# Substitutions in a nanobody against a bacterial ABM domain protein

Target, a bacterial ABM domain-containing protein (possibly one domain of it): MYGLIGKMIAAPGKRDDLIAILLEGIAGMPGCLSYIVAADPADADAIWITEVWDNAASHQASLSLPSVRAAIDRARPIIAGFGDSTVTTPVGGHGL

Starting nanobody: QVQLVESGGGLVQPGGSLRLSCAASGFDFDHFYVNWVRQPPGKGLEWVSGIKVELDLETYADSVEGRFTIIRDNDKKMVYLQMTSLKTEDTAVYYCARYDNKSSPRKFVHEGQGTQVTVSS

Here is the predicted structure of the unmutated complex.
Amino acid sequence: MYGLIGKMIAAPGKRDDLIAILLEGIAGMPGCLSYIVAADPADADAIWITEVWDNAASHQASLSLPSVRAAIDRARPIIAGFGDSTVTTPVGGHGL
Amino acid sequence: QVQLVESGGGLVQPGGSLRLSCAASGFDFDHFYVNWVRQPPGKGLEWVSGIKVELDLETYADSVEGRFTIIRDNDKKMVYLQMTSLKTEDTAVYYCARYDNKSSPRKFVHEGQGTQVTVSS
């Protein structure tokens, strides 16, 4: 399994809109085992994203999906920055 | 470790152009990211632009949209900020930076001294 943990910063007042766009774009991704979008309780503009994939190739392939590209295009004007991404090797979890 | 070093600042007239450079090292290329931030005289840091290489995604603050372009050169590990139609309010020290994921609220981390951009008649 291939895991990612990252942070994305929304434009002021746009976090809920950005979350909605992300949640639409992640439906039906082949090889995606879990994709969690979470609001940061201490930063009103920050979003945490936690991903688990069957392998890195499935994650890479997802970046070319029409639904993912459409979501990225819609999100572009309301993204105000990027945080670090951390690669993990998931070994299991509830719901996986 | 990621290291970010900026250069290319200078004095330009209003309406002028300038290209800033950010040399990046010590990063995972598949997850490479950088933000351009600036500190105007007597003010705090403000976000200008960001690029997430993995997503092929460039974003801009409203104040610079249509005037600034962030450009990458993956082979040289370089990110550029091409600035055009410069205004006096663009006068600032410019840094290439990352958000510190450990901070809440968020905090920029920059390694370099910054590069001064002065837009003056």

Numbering is sequential along each chain and follows no antibody scheme. The target site includes strand residues Y2, K7, I9 and A80 to F82, loop residues D43, D45 and G83 to S85, and helical residues L63, R69, I72 and R76. All structures and effects on binding here are computed estimates, not measurements.

## Round 1

The substitution is Y to D at position 33, where the tyrosine lies against target F82 and G83. Binding drops, per the model, so the starting design remains the template, the best design so far. The variant cannot be placed reliably; a small, charged side chain probably suits the F82 surface poorly.

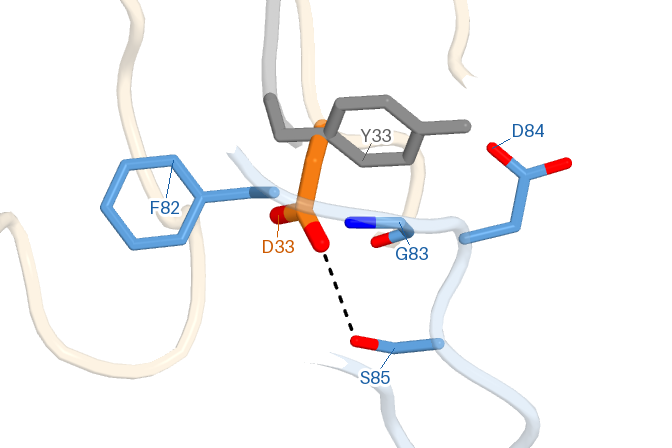
Y to D at position 33, with the old side chain gray, the new one orange and target F82 to S85 blue. Dashes in these pictures mark polar contacts in a single prediction; some don't hold up in repeat predictions, and the text doesn't count them.

## Round 2

Next is N to D at position 101. The asparagine touches target G83 and D84 and makes backbone-mediated hydrogen bonds with K7 and D84. Modeling suggests that the binder gains affinity, and D101 enters the template. The aspartate forms a salt bridge with target K7 and contacts I9 and G83. That bridge seems to outweigh the nearby negative charge of target D84 and some lost packing at binder W47 and L57.

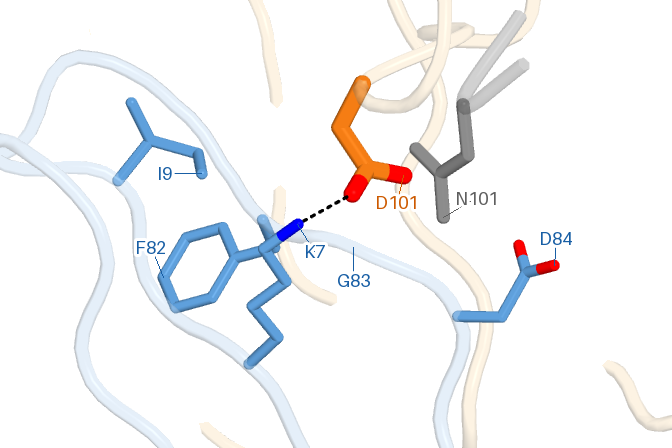
N to D at position 101 near target K7, I9 and D84, with the old binder overlaid on the new pose.

## Round 3

H to Y at position 31 comes with L to E at position 57. The histidine hydrogen-bonds to target Y2 and touches V87; the leucine contacts target I72. The predicted grip loosens sharply, and neither is kept. No dependable pose emerges. Crowding at 31 or a charge beside nonpolar I72 could be responsible.

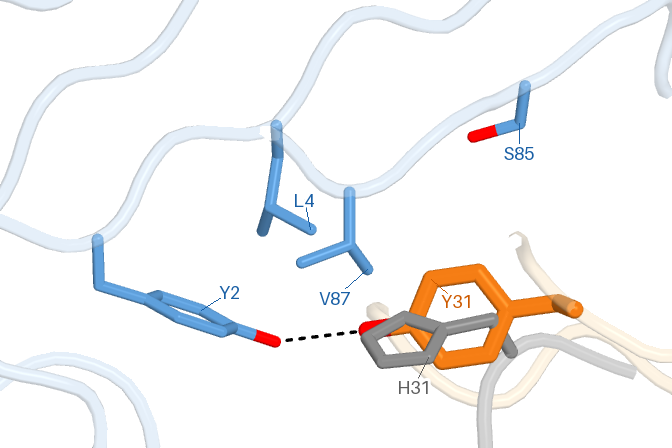
H to Y at position 31 near target Y2, L4, S85 and V87.

## Round 4

K to S at position 102 replaces a lysine salt-bridged to target D84. Binding holds steady, per the model, and the template keeps K102. Serine makes no lasting contact, but binder D101 no longer sits close to target D84, so reduced repulsion may offset the lost bridge.

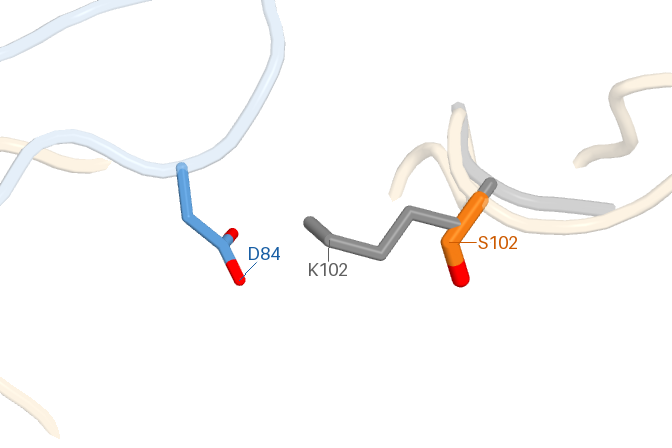
K to S at position 102 beside target D84.

## Round 5

D to S at position 101 replaces the aspartate that pairs with target K7 and touches I9 and G83. Modeling suggests a loss of affinity, so D101 stays. The pose shifts, with serine hydrogen-bonding to target K7 and touching D43. Like the original asparagine, it is neutral, which suggests that the charge pairing matters.

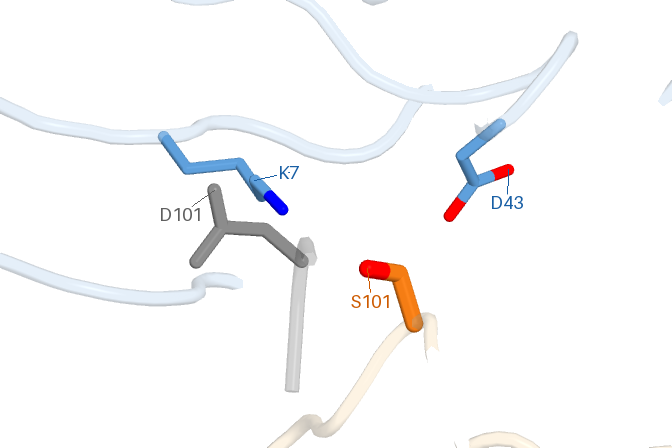
D to S at position 101 near target K7 and D43, with the old binder overlaid on the new pose.

## Round 6

Y to G at position 33 accompanies L to F at position 55. The tyrosine rests on target G81 and F82; the leucine packs against target I72 and F82, its backbone hydrogen-bonding to R69. The modeled grip loosens greatly, and the template stands. Glycine only grazes the target, phenylalanine meets target L63 instead, and binder D101 loses its salt bridge. A cavity at 33, extra bulk at 55, or both may be the cause.

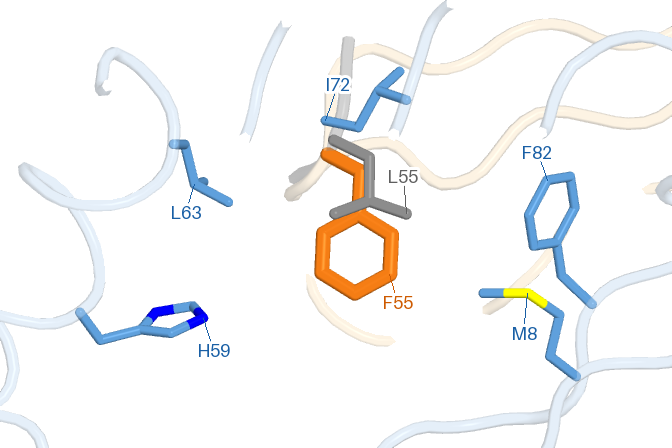
L to F at position 55 near target L63, I72 and F82.

## Round 7

L to Y at position 57 enlarges a residue touching target I72. Predicted binding is about level, and L57 stays. Tyrosine also reaches target R76, I79 and F82; the contacts do not explain why this brings no gain.

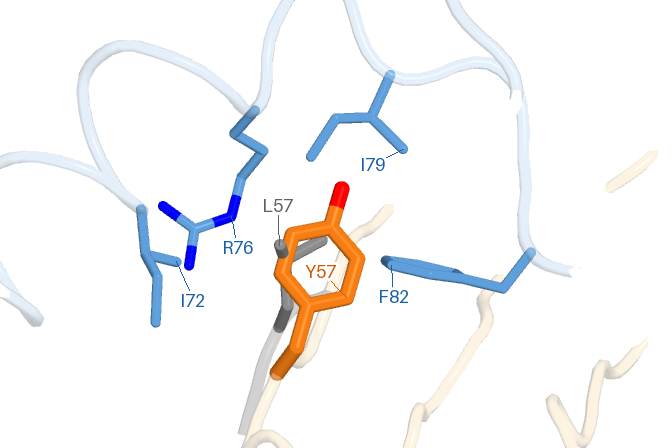
L to Y at position 57 beside target I72, R76, I79 and F82.

## Round 8

D to G at position 28 is paired with L to V at position 55. The aspartate brushes target V87, while the leucine contacts target R69, I72 and F82. Modeling suggests that affinity falls, and both are dropped. Glycine has no stable contact, and valine touches only target L63. Valine may be too short to replace leucine, though its effect is not isolated.

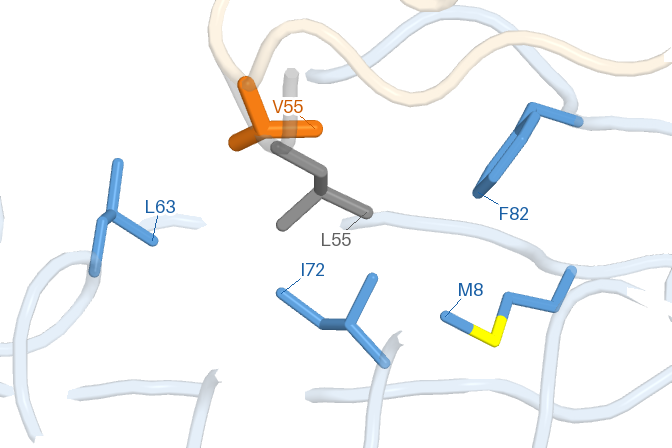
L to V at position 55 near target M8, L63, I72 and F82.

## Round 9

L to D at position 55 puts a carboxylate where leucine meets target I72 and F82. The computed grip is far looser, so L55 remains. The model finds no convincing arrangement, probably because stripping water from a charge is costly on this nonpolar patch.

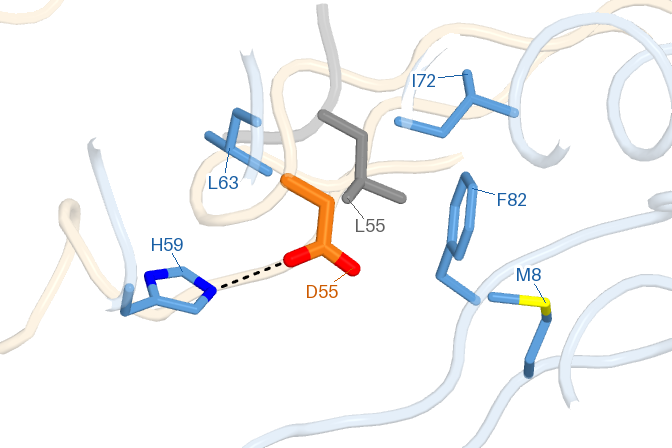
L to D at position 55 near target L63, I72 and F82.

## Round 10

The substitutions are Y to V at position 33 and D to N at position 56. The tyrosine covers target G81 and F82, and the aspartate's backbone hydrogen-bonds to target R69. Binding drops steeply, per the model, and neither is retained. In a shifted pose, valine touches target F82 to D84, asparagine has no steady partner, and binder L55 leaves target F82. Losing the ring may unseat the binder, but either change could contribute.

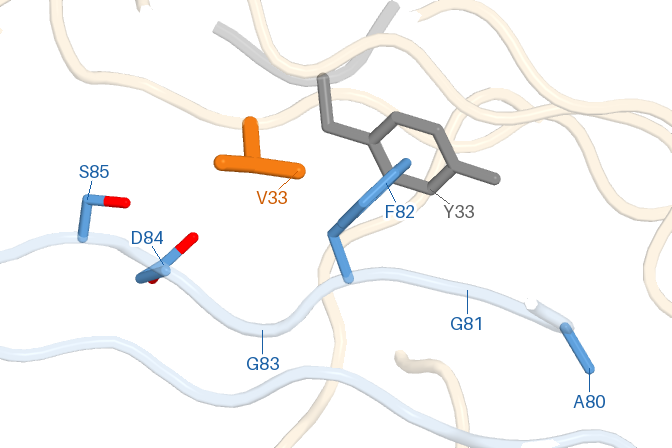
Y to V at position 33 along target A80 to S85.

## Round 11

L to K at position 55 brings a positive charge to the residue packed against target I72 and F82. Modeling suggests a large loss of affinity, and the template is unchanged. No trustworthy pose results. With both charges faring badly, the patch likely needs a nonpolar partner.

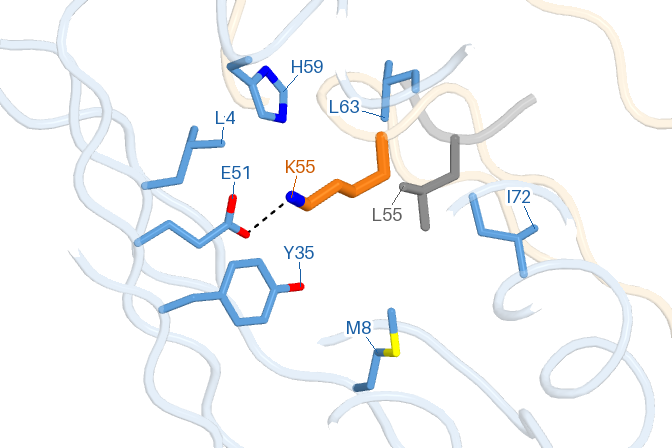
L to K at position 55 near target M8, E51, L63 and I72.

## Round 12

F to L at position 32 alters a residue with no persistent target contact. The predicted grip tightens, and L32 joins the template. Leucine makes no such contact either, although binder D101 is no longer close to target D84. An indirect adjustment of the binder's loops is possible, but the contacts give no firm explanation.

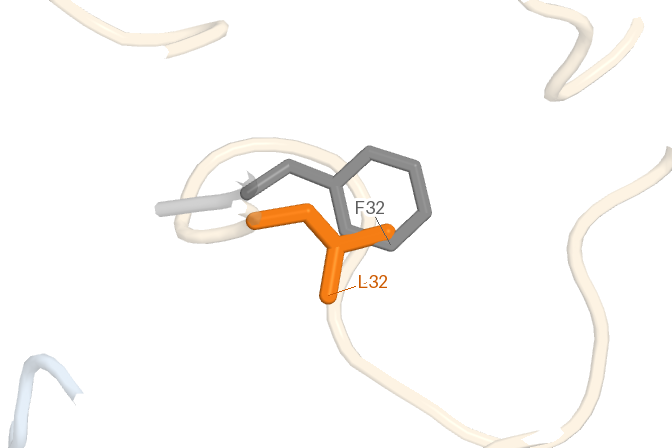
F to L at position 32, with no target residue near enough to draw.

## Round 13

K to G at position 52 comes with D to S at position 101. The lysine lies on target F82 and hydrogen-bonds to S85; the aspartate bridges to target K7 and touches I9 and G83. Binding falls heavily, per the model, and both are discarded. The pose moves, glycine has no lasting contact, and serine holds only a backbone hydrogen bond to target K7. The loss exceeds that of serine alone on the earlier template, hinting that K52 also contributes.

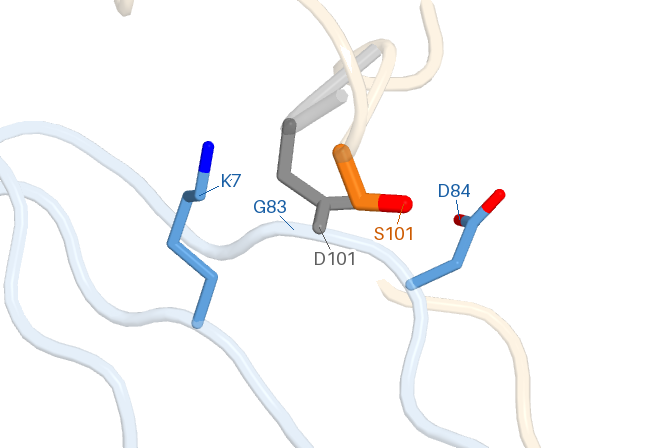
D to S at position 101 near target K7, G83 and D84, with the old binder overlaid on the new pose.

## Round 14

L to F at position 57 replaces a leucine now touching target I72 and R76. Modeling suggests that affinity is retained, and the template keeps leucine. The ring adds target I79 and F82, as tyrosine does, so this position seems to accept aromatic bulk without benefiting from it.

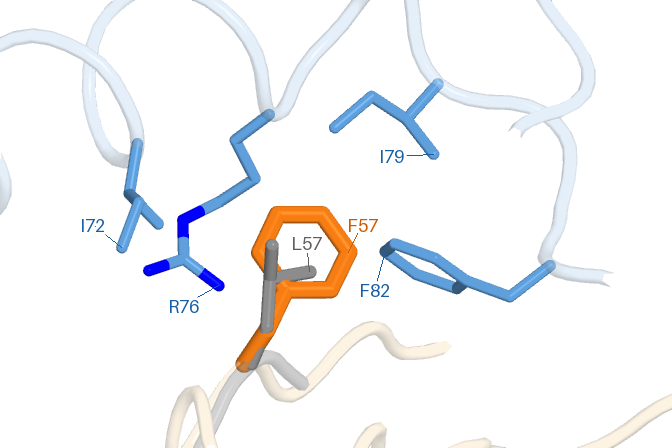
L to F at position 57 beside target I72, R76, I79 and F82.

## Round 15

T to Q at position 59 accompanies Y to F at position 99. The threonine just skims target R76, and the tyrosine sits on target G81. The modeled grip tightens, and both enter the template. Glutamine hydrogen-bonds to the backbone of target R76 and I79, while phenylalanine contacts target I9 and G81. Longer reach at 59, a less polar ring at 99, or both may help, despite binder E54 now lying near like-charged target E51.

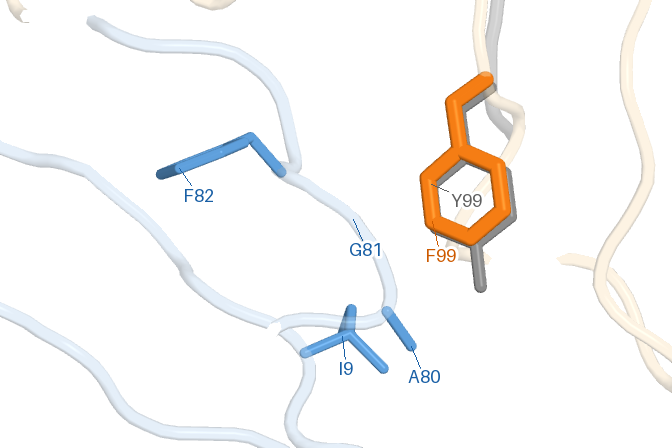
Y to F at position 99 near target I9, A80, G81 and F82.

## Round 16

L to Y at position 55 is combined with R to I at position 106. The leucine contacts target R69, I72 and F82; the arginine touches target I9 and forms salt bridges with D43 and D45. Binding drops sharply, per the model, and neither is adopted. The variant's placement is uncertain; crowding at 55 and lost charge pairing at 106 are both plausible causes.

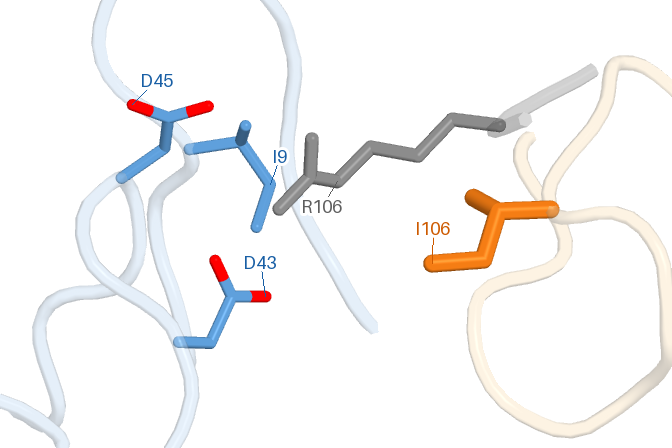
R to I at position 106 near target I9, D43 and D45, with the variant overlaid on the template's pose.

## The resulting design

Best design overall: QVQLVESGGGLVQPGGSLRLSCAASGFDFDHLYVNWVRQPPGKGLEWVSGIKVELDLEQYADSVEGRFTIIRDNDKKMVYLQMTSLKTEDTAVYYCARFDDKSSPRKFVHEGQGTQVTVSS

It carries L32, Q59, F99 and D101. It is predicted to bind far better than the starting nanobody, with a confidently modeled interface.

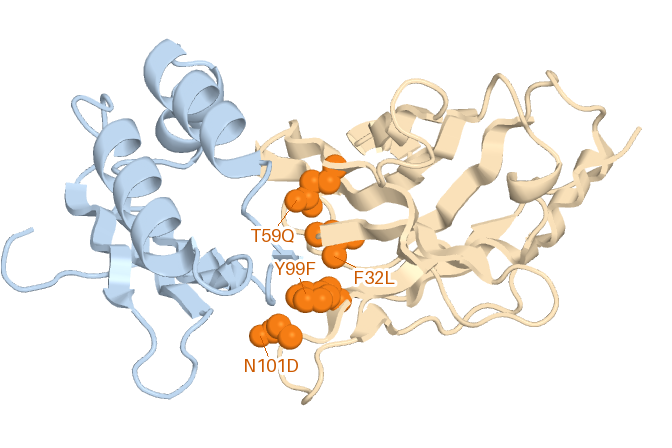
The final complex, with the target pale blue, the binder pale orange and the substituted side chains as orange spheres.

## What this target wants

The predictions favor a hydrophobic center around target I72, G81 and F82, covered by binder Y33, L55 and F99. Leucine is preferred at 55: either charge is very costly, and valine, phenylalanine and tyrosine each appear in losing pairs. Every variant without the ring at 33 also fares worse. Position 57 accepts leucine or an aromatic, while glutamate there is suspect.

Around that center, the model favors an acidic side chain at 101 facing target K7, and leucine over phenylalanine at 32. Glutamine at 59 reaches the target backbone, although its benefit cannot be separated from that of F99. Binder H31, K52 and R106 look worth keeping for their polar contacts with target Y2, S85 and the D43/D45 pair, respectively, though none is tested alone. The salt bridge from binder K102 appears dispensable. The clearest things to avoid are a charge at 55, aspartate at 33 and loss of the negative charge at 101.